# Mutating a nanobody against a Blastopirellula BON domain-containing protein

Target, the BON domain-containing protein (possibly one domain of it): MNAISTELEIMAGEDRRASSDAILTTAARQLLDASGRAELSRLYCAACDGEVVLCGTVPTDTLKLSAVRLVSRLTSVRRVSDFIEVAH

Starting nanobody: QVQLQESGGGLVQPGGSLRLSCAASGGSPSDLTMSWVRQAPGEGREWVSSIRPERNSKFYADSVKGRFTIARDNVKNTLYLLMDSLKSDDTAVYYCAKPKEDSRYNTGHHWGQGTQVTVSS

Backbone model:
């Protein structure tokens, strides 16, 4: 095992968080699917502790921003991590 | 200016292990989420794992859960990805990413140059 600093943290509470993460992931998925845009439906999304990751490819910055804004409407979303590529 | 430098990639057999490192320098010393993202030739980006140390939050894509461990040394400002039980599907260039801004709507990241991981028998 490689050397990790003394600040390495042991995760706690992962199992009790898993249910709320799954609910948020599903809600984000539903919003993207309901957008009416196939490009947003293809995006990967996953949630943990109120942070939602978005990943994939869209053709425009406008669609990228739309995805982020849609997901951020969910009240339990604390933060959106946007790894979406724009490929024209 | 933030700079990110990945290292630790290489060629490994299936079932093997690697540790990736991402040294961060420059920019504000913030405790923002840092991430590993990978990309295989001809494919789009695939998110792998993220960590926010202050919130004690680590999360992983389903494809790597149980095999990969993300960790961060806040003193050294270095991000790690410990990869075990590697499979050929893990072959990719691995990038670390750090948000450009401390905002709720994180639409921009600093990216490193990437480190190649190749898993082949």
């Amino acid at each position: 095992m490689n050397a990790i600093s003394t600040e390495l943290e042991i995760m706690a509470g992962e199992d009790r968080r898993a249910s709320s993460d799954a609910i948020l992931t599903t809600a984000a998925r539903q919003l993207l699917d309901a957008s009416g845009r196939a490009e947003l439906s293809r995006l990967y999304c996953a949630a943990c502790d109120g942070e939602v990751v978005l990943c994939g490819t869209v053709p425009t910055d406008t669609l990228k921003l739309s995805a982020v804004r849609l997901v951020s409407r969910l009240t339990s979303v604390r933060r959106v991590s946007d790894f979406i590529e724009v490929a024209h | 200016q933030v700079q990110l430098q990945e290292s630790g990639g290489g060629l490994v057999q299936p079932g093997g292990s690697l540790r990736l490192s991402c040294a961060a320098s420059g920019g504000s010393p913030s405790d923002l989420t840092m991430s590993w993202v990978r990309q295989a030739p001809g494919e789009g980006r695939e998110w792998v794992s993220s960590i926010r140390p202050e919130r004690n939050s680590k999360f992983y894509a389903d494809s790597v859960k149980g095999r990969f461990t993300i960790a961060r040394d806040n003193v050294k400002n270095t991000l790690y990805l410990l990869m075990d039980s590697l499979k050929s599907d893990d072959t990719a260039v691995y990038y670390c990413a750090k948000p450009k801004e401390d905002s709720r709507y994180n639409t921009g990241h600093h990216w490193g140059q990437g480190t190649q991981v190749t898993v082949s028998s």

The site spanned the target's strands, adjoining loops and one helix. Binder Ser35, Val37, Trp47 and Trp111 surrounded target Phe83, CDR2 lay by target Cys48 and Asp49, and CDR3 ran along target Arg79 and Val80.

Residues are the binder's unless marked as the target's, and numbering is sequential along each chain. All structures, gains, losses and neutral effects were computational estimates rather than measurements.

## Step 1: Ser50Thr/Glu101Lys/Arg104Tyr

Engineered into the starting design, Ser50Thr/Glu101Lys/Arg104Tyr roughly preserved predicted binding. Tyr104 kept arginine's hydrogen bonds to the backbone of target Ser72 and Val77 and its packing against target Arg78, which may explain the tolerance, although backbone pairing with target Val80 lapsed. The start remained the running best.

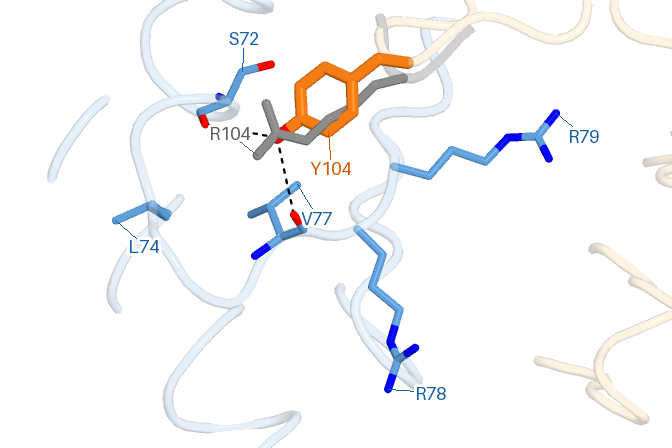
Arg104Tyr, with the old side chain gray, the new one orange, and target residues including Ser72, Val77 and Arg78 blue. Each close-up shows one of several predicted models, with close polar atoms joined by dashes; some don't hold up in repeat predictions, and the text doesn't count them.

## Step 2: Arg52Asn/Ser103Asp/Tyr105Asn/His109Arg

The Arg52Asn/Ser103Asp/Tyr105Asn/His109Arg variant was predicted to be far less able to bind. Asn52 gained a hydrogen bond to target Glu51, but Asp103 lost one to target Arg79, Asn105 left the target helix, and Arg109 brought positive charge near target Lys64. The binder shifted, separating Val37 and Trp47 from target Phe83.

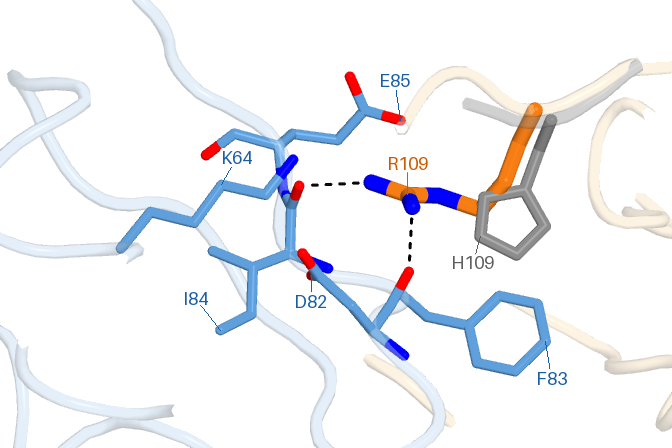
His109Arg near target Lys64, Asp82 and Phe83, with the old binder overlaid on the new pose.

## Step 3: Ser35Trp/Arg55Gln/Glu101Trp

The Ser35Trp/Arg55Gln/Glu101Trp substitutions sharply reduced predicted affinity. No reliable complex emerged. Tryptophan may have been too bulky where Ser35 had met target Phe83, and neutral Gln55 could not reproduce arginine's salt bridge to target Asp49.

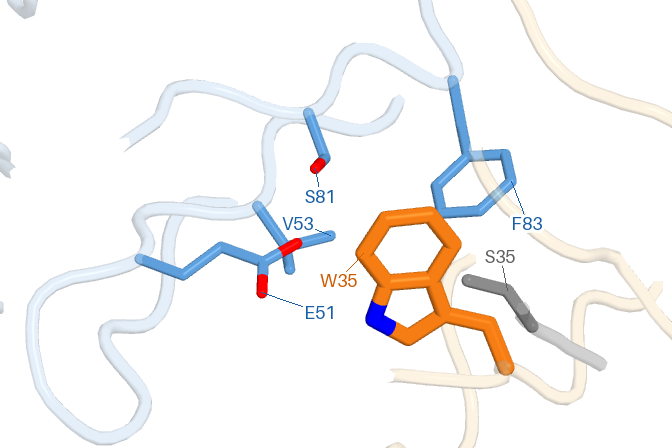
Ser35Trp with target Glu51, Val53 and Phe83.

## Step 4: Thr33Asp/Arg55Asn/Phe59Tyr/Thr107Pro

The computed binding verdict on Thr33Asp/Arg55Asn/Phe59Tyr/Thr107Pro was much worse. In a shifted pose, Asp33 paired with target Arg79 but sat near the like charge of target Glu51. Asn55 lost the salt bridge to target Asp49, while Tyr59 and Pro107 gave up packing against target Val53 and Val68, respectively.

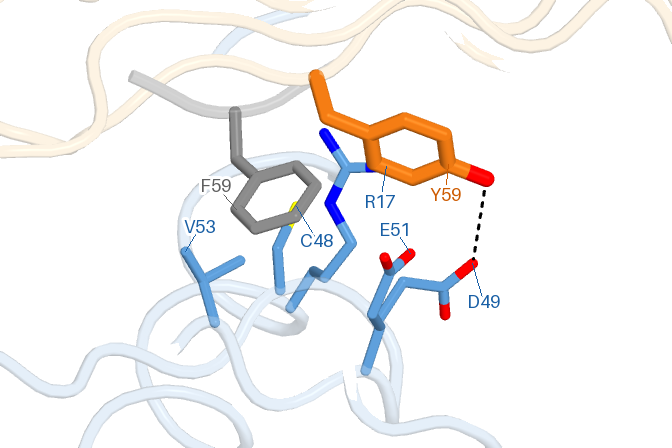
Phe59Tyr beside target Cys48, Asp49 and Val53.

## Step 5: Pro53His/Ser57Asp/Arg104Lys

Introduced into the running best, Pro53His/Ser57Asp/Arg104Lys greatly loosened modelled binding. The binder could not be placed with confidence. Ser57 had hydrogen-bonded to target Asp49, so an aspartate there may have been repelled, though its effect was not isolated.

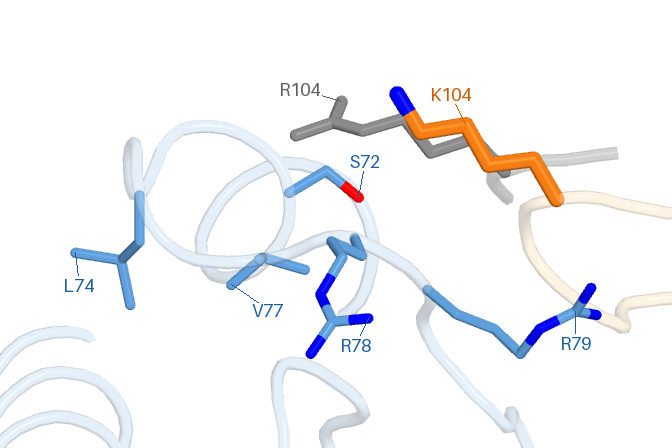
Arg104Lys among target Ser72, Val77 and Arg78.

## Step 6: Lys58Ile/Ser103Thr/Tyr105Leu/Thr107His

The Lys58Ile/Ser103Thr/Tyr105Leu/Thr107His variant was expected to bind about as well as the running best. Packing against target Met11, Val68 and Ser72 faded, as did a backbone hydrogen bond to target Arg79, suggesting that these contacts contributed little. The mutations were not kept.

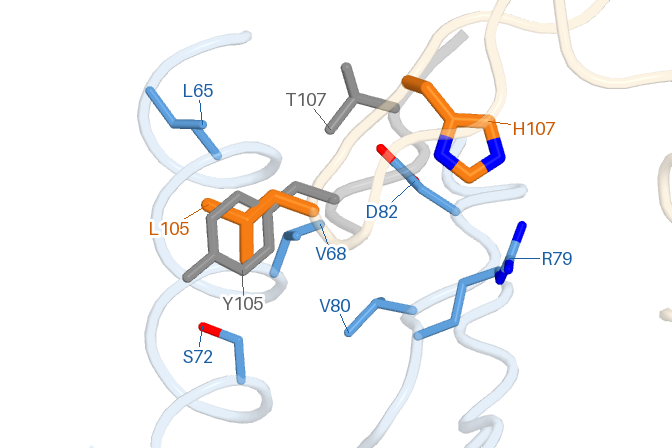
Thr107His and Tyr105Leu with target Val68, Ser72 and Asp82.

## Step 7: Pro99Gln/Glu101Gln/Asn106Lys/Thr107Arg

The Pro99Gln/Glu101Gln/Asn106Lys/Thr107Arg substitutions lowered computed affinity. Gln99 gained a hydrogen bond to target Arg79, but positions 104 and 106 both lost backbone pairing with target Val80, and Arg45 lost its salt bridge to target Glu85. Loosening CDR3 from the strand probably outweighed the gain.

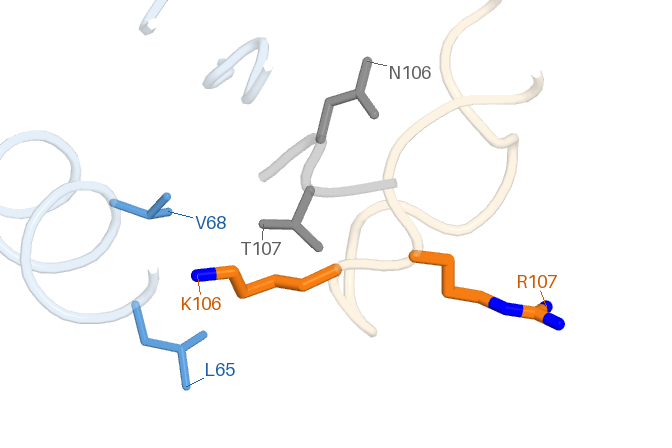
Asn106Lys and Thr107Arg near target Leu65 and Val68, with the old binder overlaid on the new pose.

## Step 8: Ser35Trp/Lys58Met/Asp102Glu/Tyr105Leu

For Ser35Trp/Lys58Met/Asp102Glu/Tyr105Leu, the verdict was far weaker predicted binding. There was no dependable pose to inspect. Leu105 had been tolerated in step 6, whereas both Trp35 variants fared badly, again suggesting crowding at target Phe83.

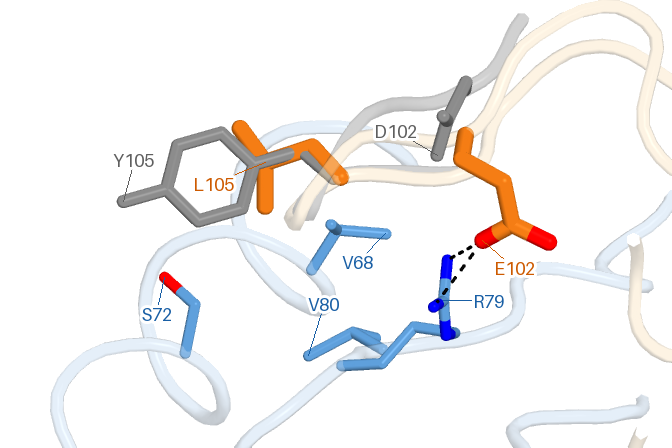
Tyr105Leu and Asp102Glu with target Val68, Ser72 and Arg79.

## Step 9: Arg52Gln/Asn106Thr/His109Tyr

Built into the running best, Arg52Gln/Asn106Thr/His109Tyr tightened predicted binding. Gln52 removed a positive charge near target Arg79 and hydrogen-bonded to target Glu51 and the backbone of target Cys48. Thr106 paired its backbone with target Asp82 as well as Val80. Tyr109 stayed against target Phe83 and added a hydrogen bond to the backbone of target Asp82, while Thr107 gained bonds to target Lys64 and Asp82.

Reduced repulsion and longer strand pairing plausibly both helped. This became the running best.

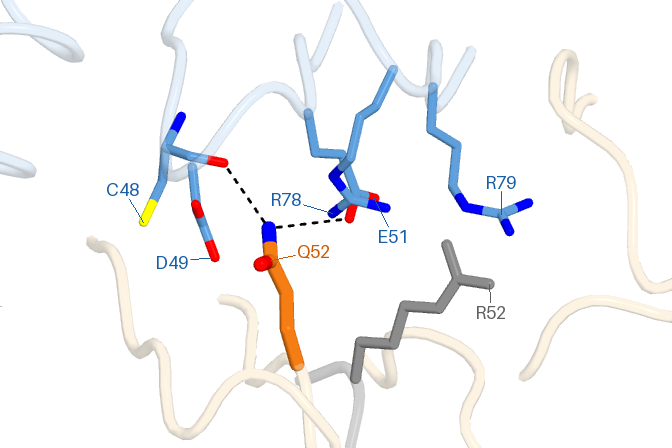
Arg52Gln among target Cys48, Glu51 and Arg79.

## Step 10: Arg55Tyr/Arg104Gly/Tyr109Phe

The Arg55Tyr/Arg104Gly/Tyr109Phe variant was modelled as much less able to bind. Its placement was uncertain. The mutations removed the charge that had paired with target Asp49, the side chain resting on target Arg78, and the hydroxyl that had presumably bonded to target Asp82.

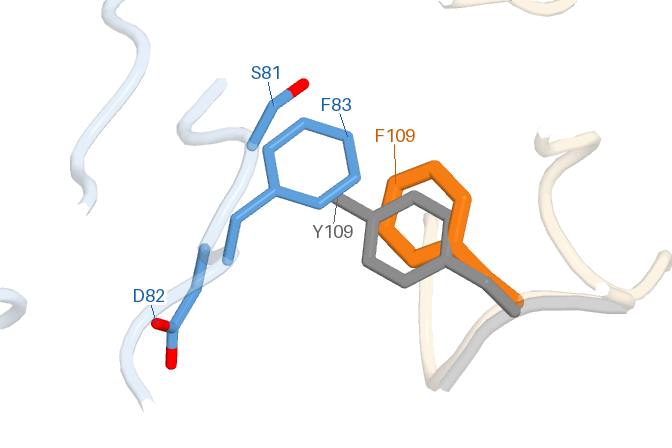
Tyr109Phe near target Asp82 and Phe83, with the variant overlaid on the earlier pose.

## Step 11: Tyr105Phe/Thr106Ala/Tyr109Val

The Tyr105Phe/Thr106Ala/Tyr109Val substitutions cut predicted affinity steeply. In the running best, all three positions had hydrogen-bonded to target Asp82, and all three bonds disappeared. Phe105 lay against target Ser72 and Val109 against target Phe83, but packing apparently could not replace the polar network.

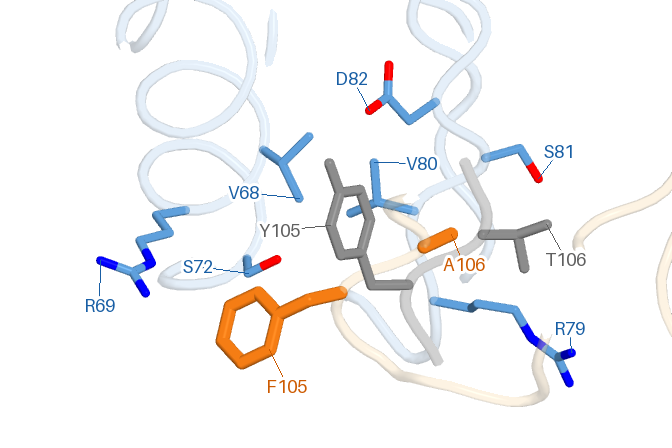
Tyr105Phe and Thr106Ala with target Ser72, Val80 and Asp82.

## Step 12: Tyr105Val/Thr107Asn/Tyr109Lys

The modelled verdict on Tyr105Val/Thr107Asn/Tyr109Lys was a large loss of binding. Val105 still met target Val68 and Lys109 still met target Phe83, yet positions 105, 106, 107 and 109 all lost their hydrogen bonds to target Asp82. This again implicated that aspartate as an anchor.

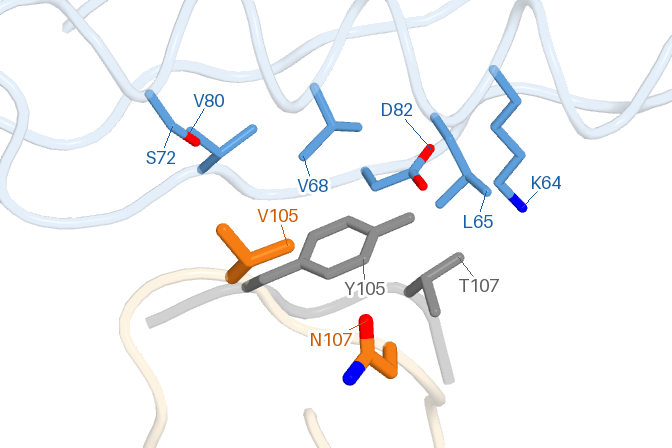
Tyr105Val and Thr107Asn near target Lys64, Val68 and Asp82.

## Step 13: Ser35Ile/Gln52Met/Asn56Trp

Engineered into the running best, Ser35Ile/Gln52Met/Asn56Trp severely weakened computed binding. No trustworthy arrangement was found. Methionine lacks the amide that had bonded to target Cys48 and Glu51, and branched Ile35 may have crowded target Phe83.

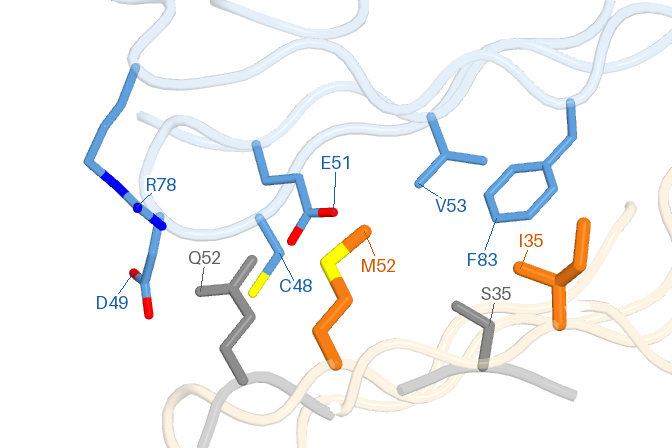
Gln52Met and Ser35Ile with target Cys48, Glu51 and Phe83.

## Step 14: Leu32Tyr/Glu101Ser/Thr107Ser

The Leu32Tyr/Glu101Ser/Thr107Ser variant was predicted to be better able to bind, and became the running best. Tyr32 made no lasting contact, and Ser101 only grazed target Arg79. Ser107 kept the hydrogen bond to target Lys64 but lost the one to target Asp82. The contacts did not explain the gain.

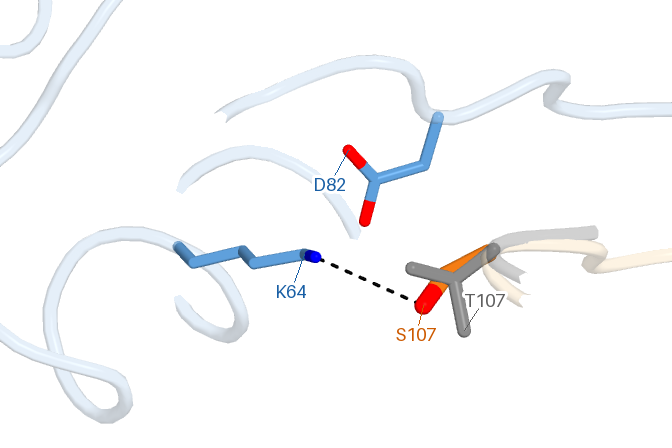
Thr107Ser beside target Lys64 and Asp82.

## Step 15: Asp102Trp/Arg104Gln/Tyr105Ile/Ser107Tyr

The Asp102Trp/Arg104Gln/Tyr105Ile/Ser107Tyr substitutions reduced expected affinity. Trp102 traded a backbone hydrogen bond to target Arg79 for packing, and Gln104 no longer rested on target Arg78. Ile105 kept only target Val68, while Tyr107 lost target Lys64 and Asp82. A thinner polar network was again a plausible cause.

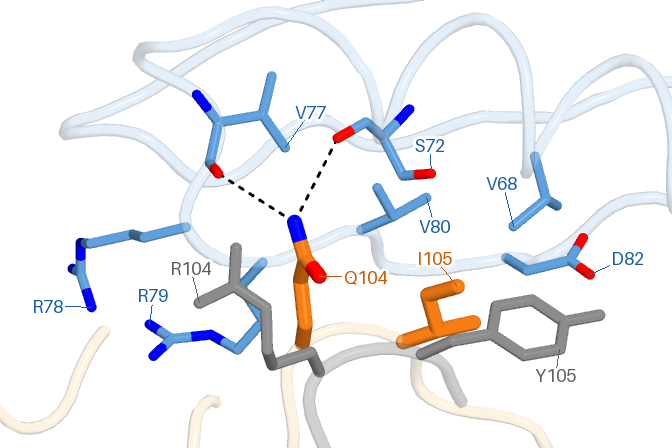
Arg104Gln and Tyr105Ile with target Val68, Arg78 and Asp82.

## Step 16: Ser57Thr/Lys58Ala/Ser103Gly/Gly108Lys

For Ser57Thr/Lys58Ala/Ser103Gly/Gly108Lys, the verdict was improved predicted binding, making it the running best. Thr57 only brushed target Cys48, Gly103 lost a backbone hydrogen bond to target Arg79, and Ala58 and Lys108 had no stable partners. Glycine may have eased the CDR3 conformation, but the contacts offered no explanation.

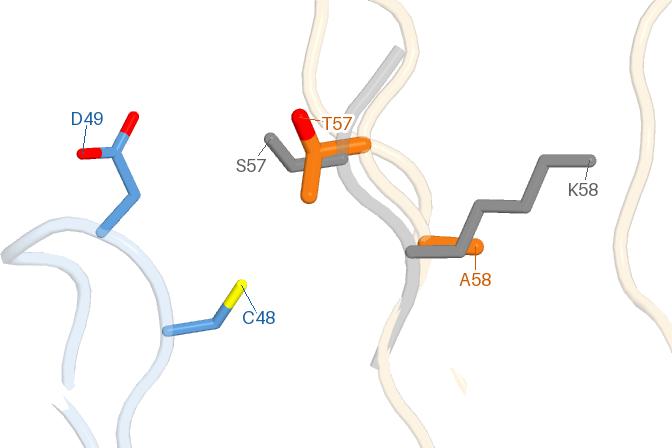
Ser57Thr and Lys58Ala near target Cys48 and Asp49.

## Step 17: Thr57Ile/Phe59Met/Arg104Gly/Tyr109Pro

Placed in the running best, Thr57Ile/Phe59Met/Arg104Gly/Tyr109Pro greatly loosened predicted binding. Gly104 lost target Val77, Arg78 and Val80, and Pro109 lost target Asp82. The binder moved, setting Ile57 against target Arg16 and extending Met59 to target Ala46 and Ala47, apparently without compensating.

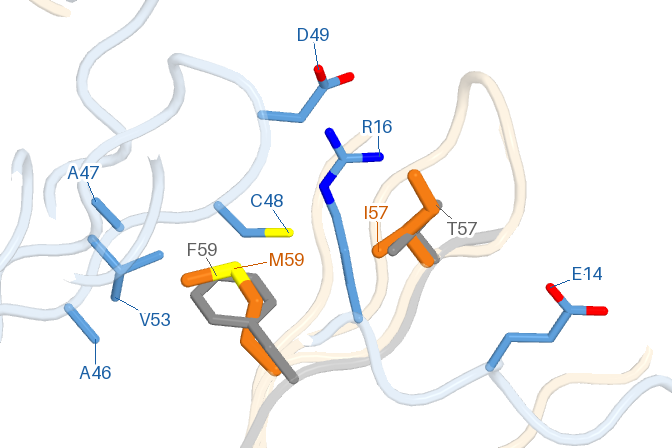
Phe59Met and Thr57Ile near target Arg16, Cys48 and Val53, with the old binder overlaid on the new pose.

## Step 18: Phe59Leu/Ala97Ile/Arg104Tyr

The Phe59Leu/Ala97Ile/Arg104Tyr variant was computed to be far less able to bind. Leu59 no longer reached target Glu51 or Val53, and Ile97 met target Phe83 while Trp111 lost it. Tyr104 made broad contact and had been tolerated in step 1, so disturbed packing at 59 or 97 seemed the likelier cause.

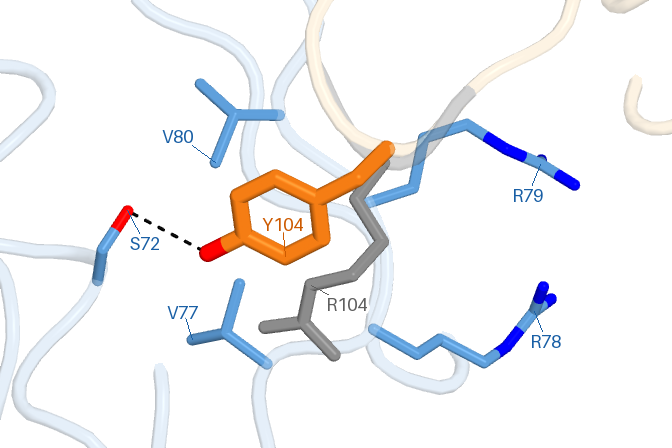
Arg104Tyr among target Ser72, Arg78 and Val80.

## The final design

The best design came from step 16 and carried the mutations of steps 9, 14 and 16. Its predicted binding was far better than that of the start.

Final sequence: QVQLQESGGGLVQPGGSLRLSCAASGGSPSDYTMSWVRQAPGEGREWVSSIQPERNTAFYADSVKGRFTIARDNVKNTLYLLMDSLKSDDTAVYYCAKPKSDGRYTSKYHWGQGTQVTVSS

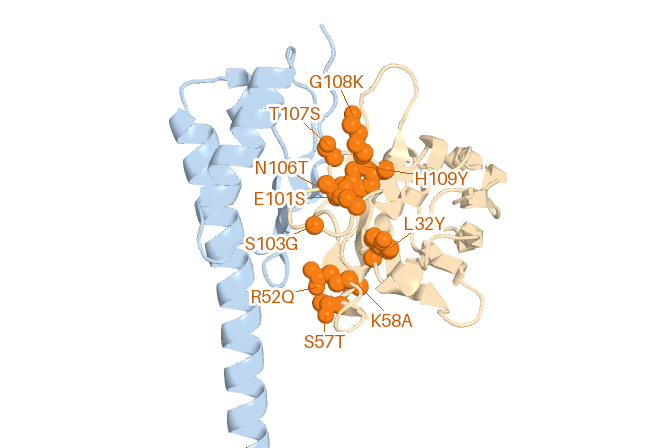
The final complex, with the target pale blue, the binder pale orange and side chains differing from the start as orange spheres.

## What this target wants

The predictions favored a CDR3 whose backbone paired with target Val80 and Asp82 through positions 104 and 106, with Tyr105 and Tyr109 supplying both packing and hydrogen bonds at target Asp82. In CDR2 they favored neutral, polar Gln52 by target Glu51, positive Arg55 by target Asp49, and aromatic Phe59 over target Cys48 and Val53. Hydrophobic Val37, Trp47 and Trp111 enclosed target Phe83, with Arg45 pairing with target Glu85 alongside.

They disfavored larger side chains at 35 and 97, glycine at 104, like charges facing each other, and dismantling the network around target Asp82. Because mutations always came in groups, each preference remained an inference.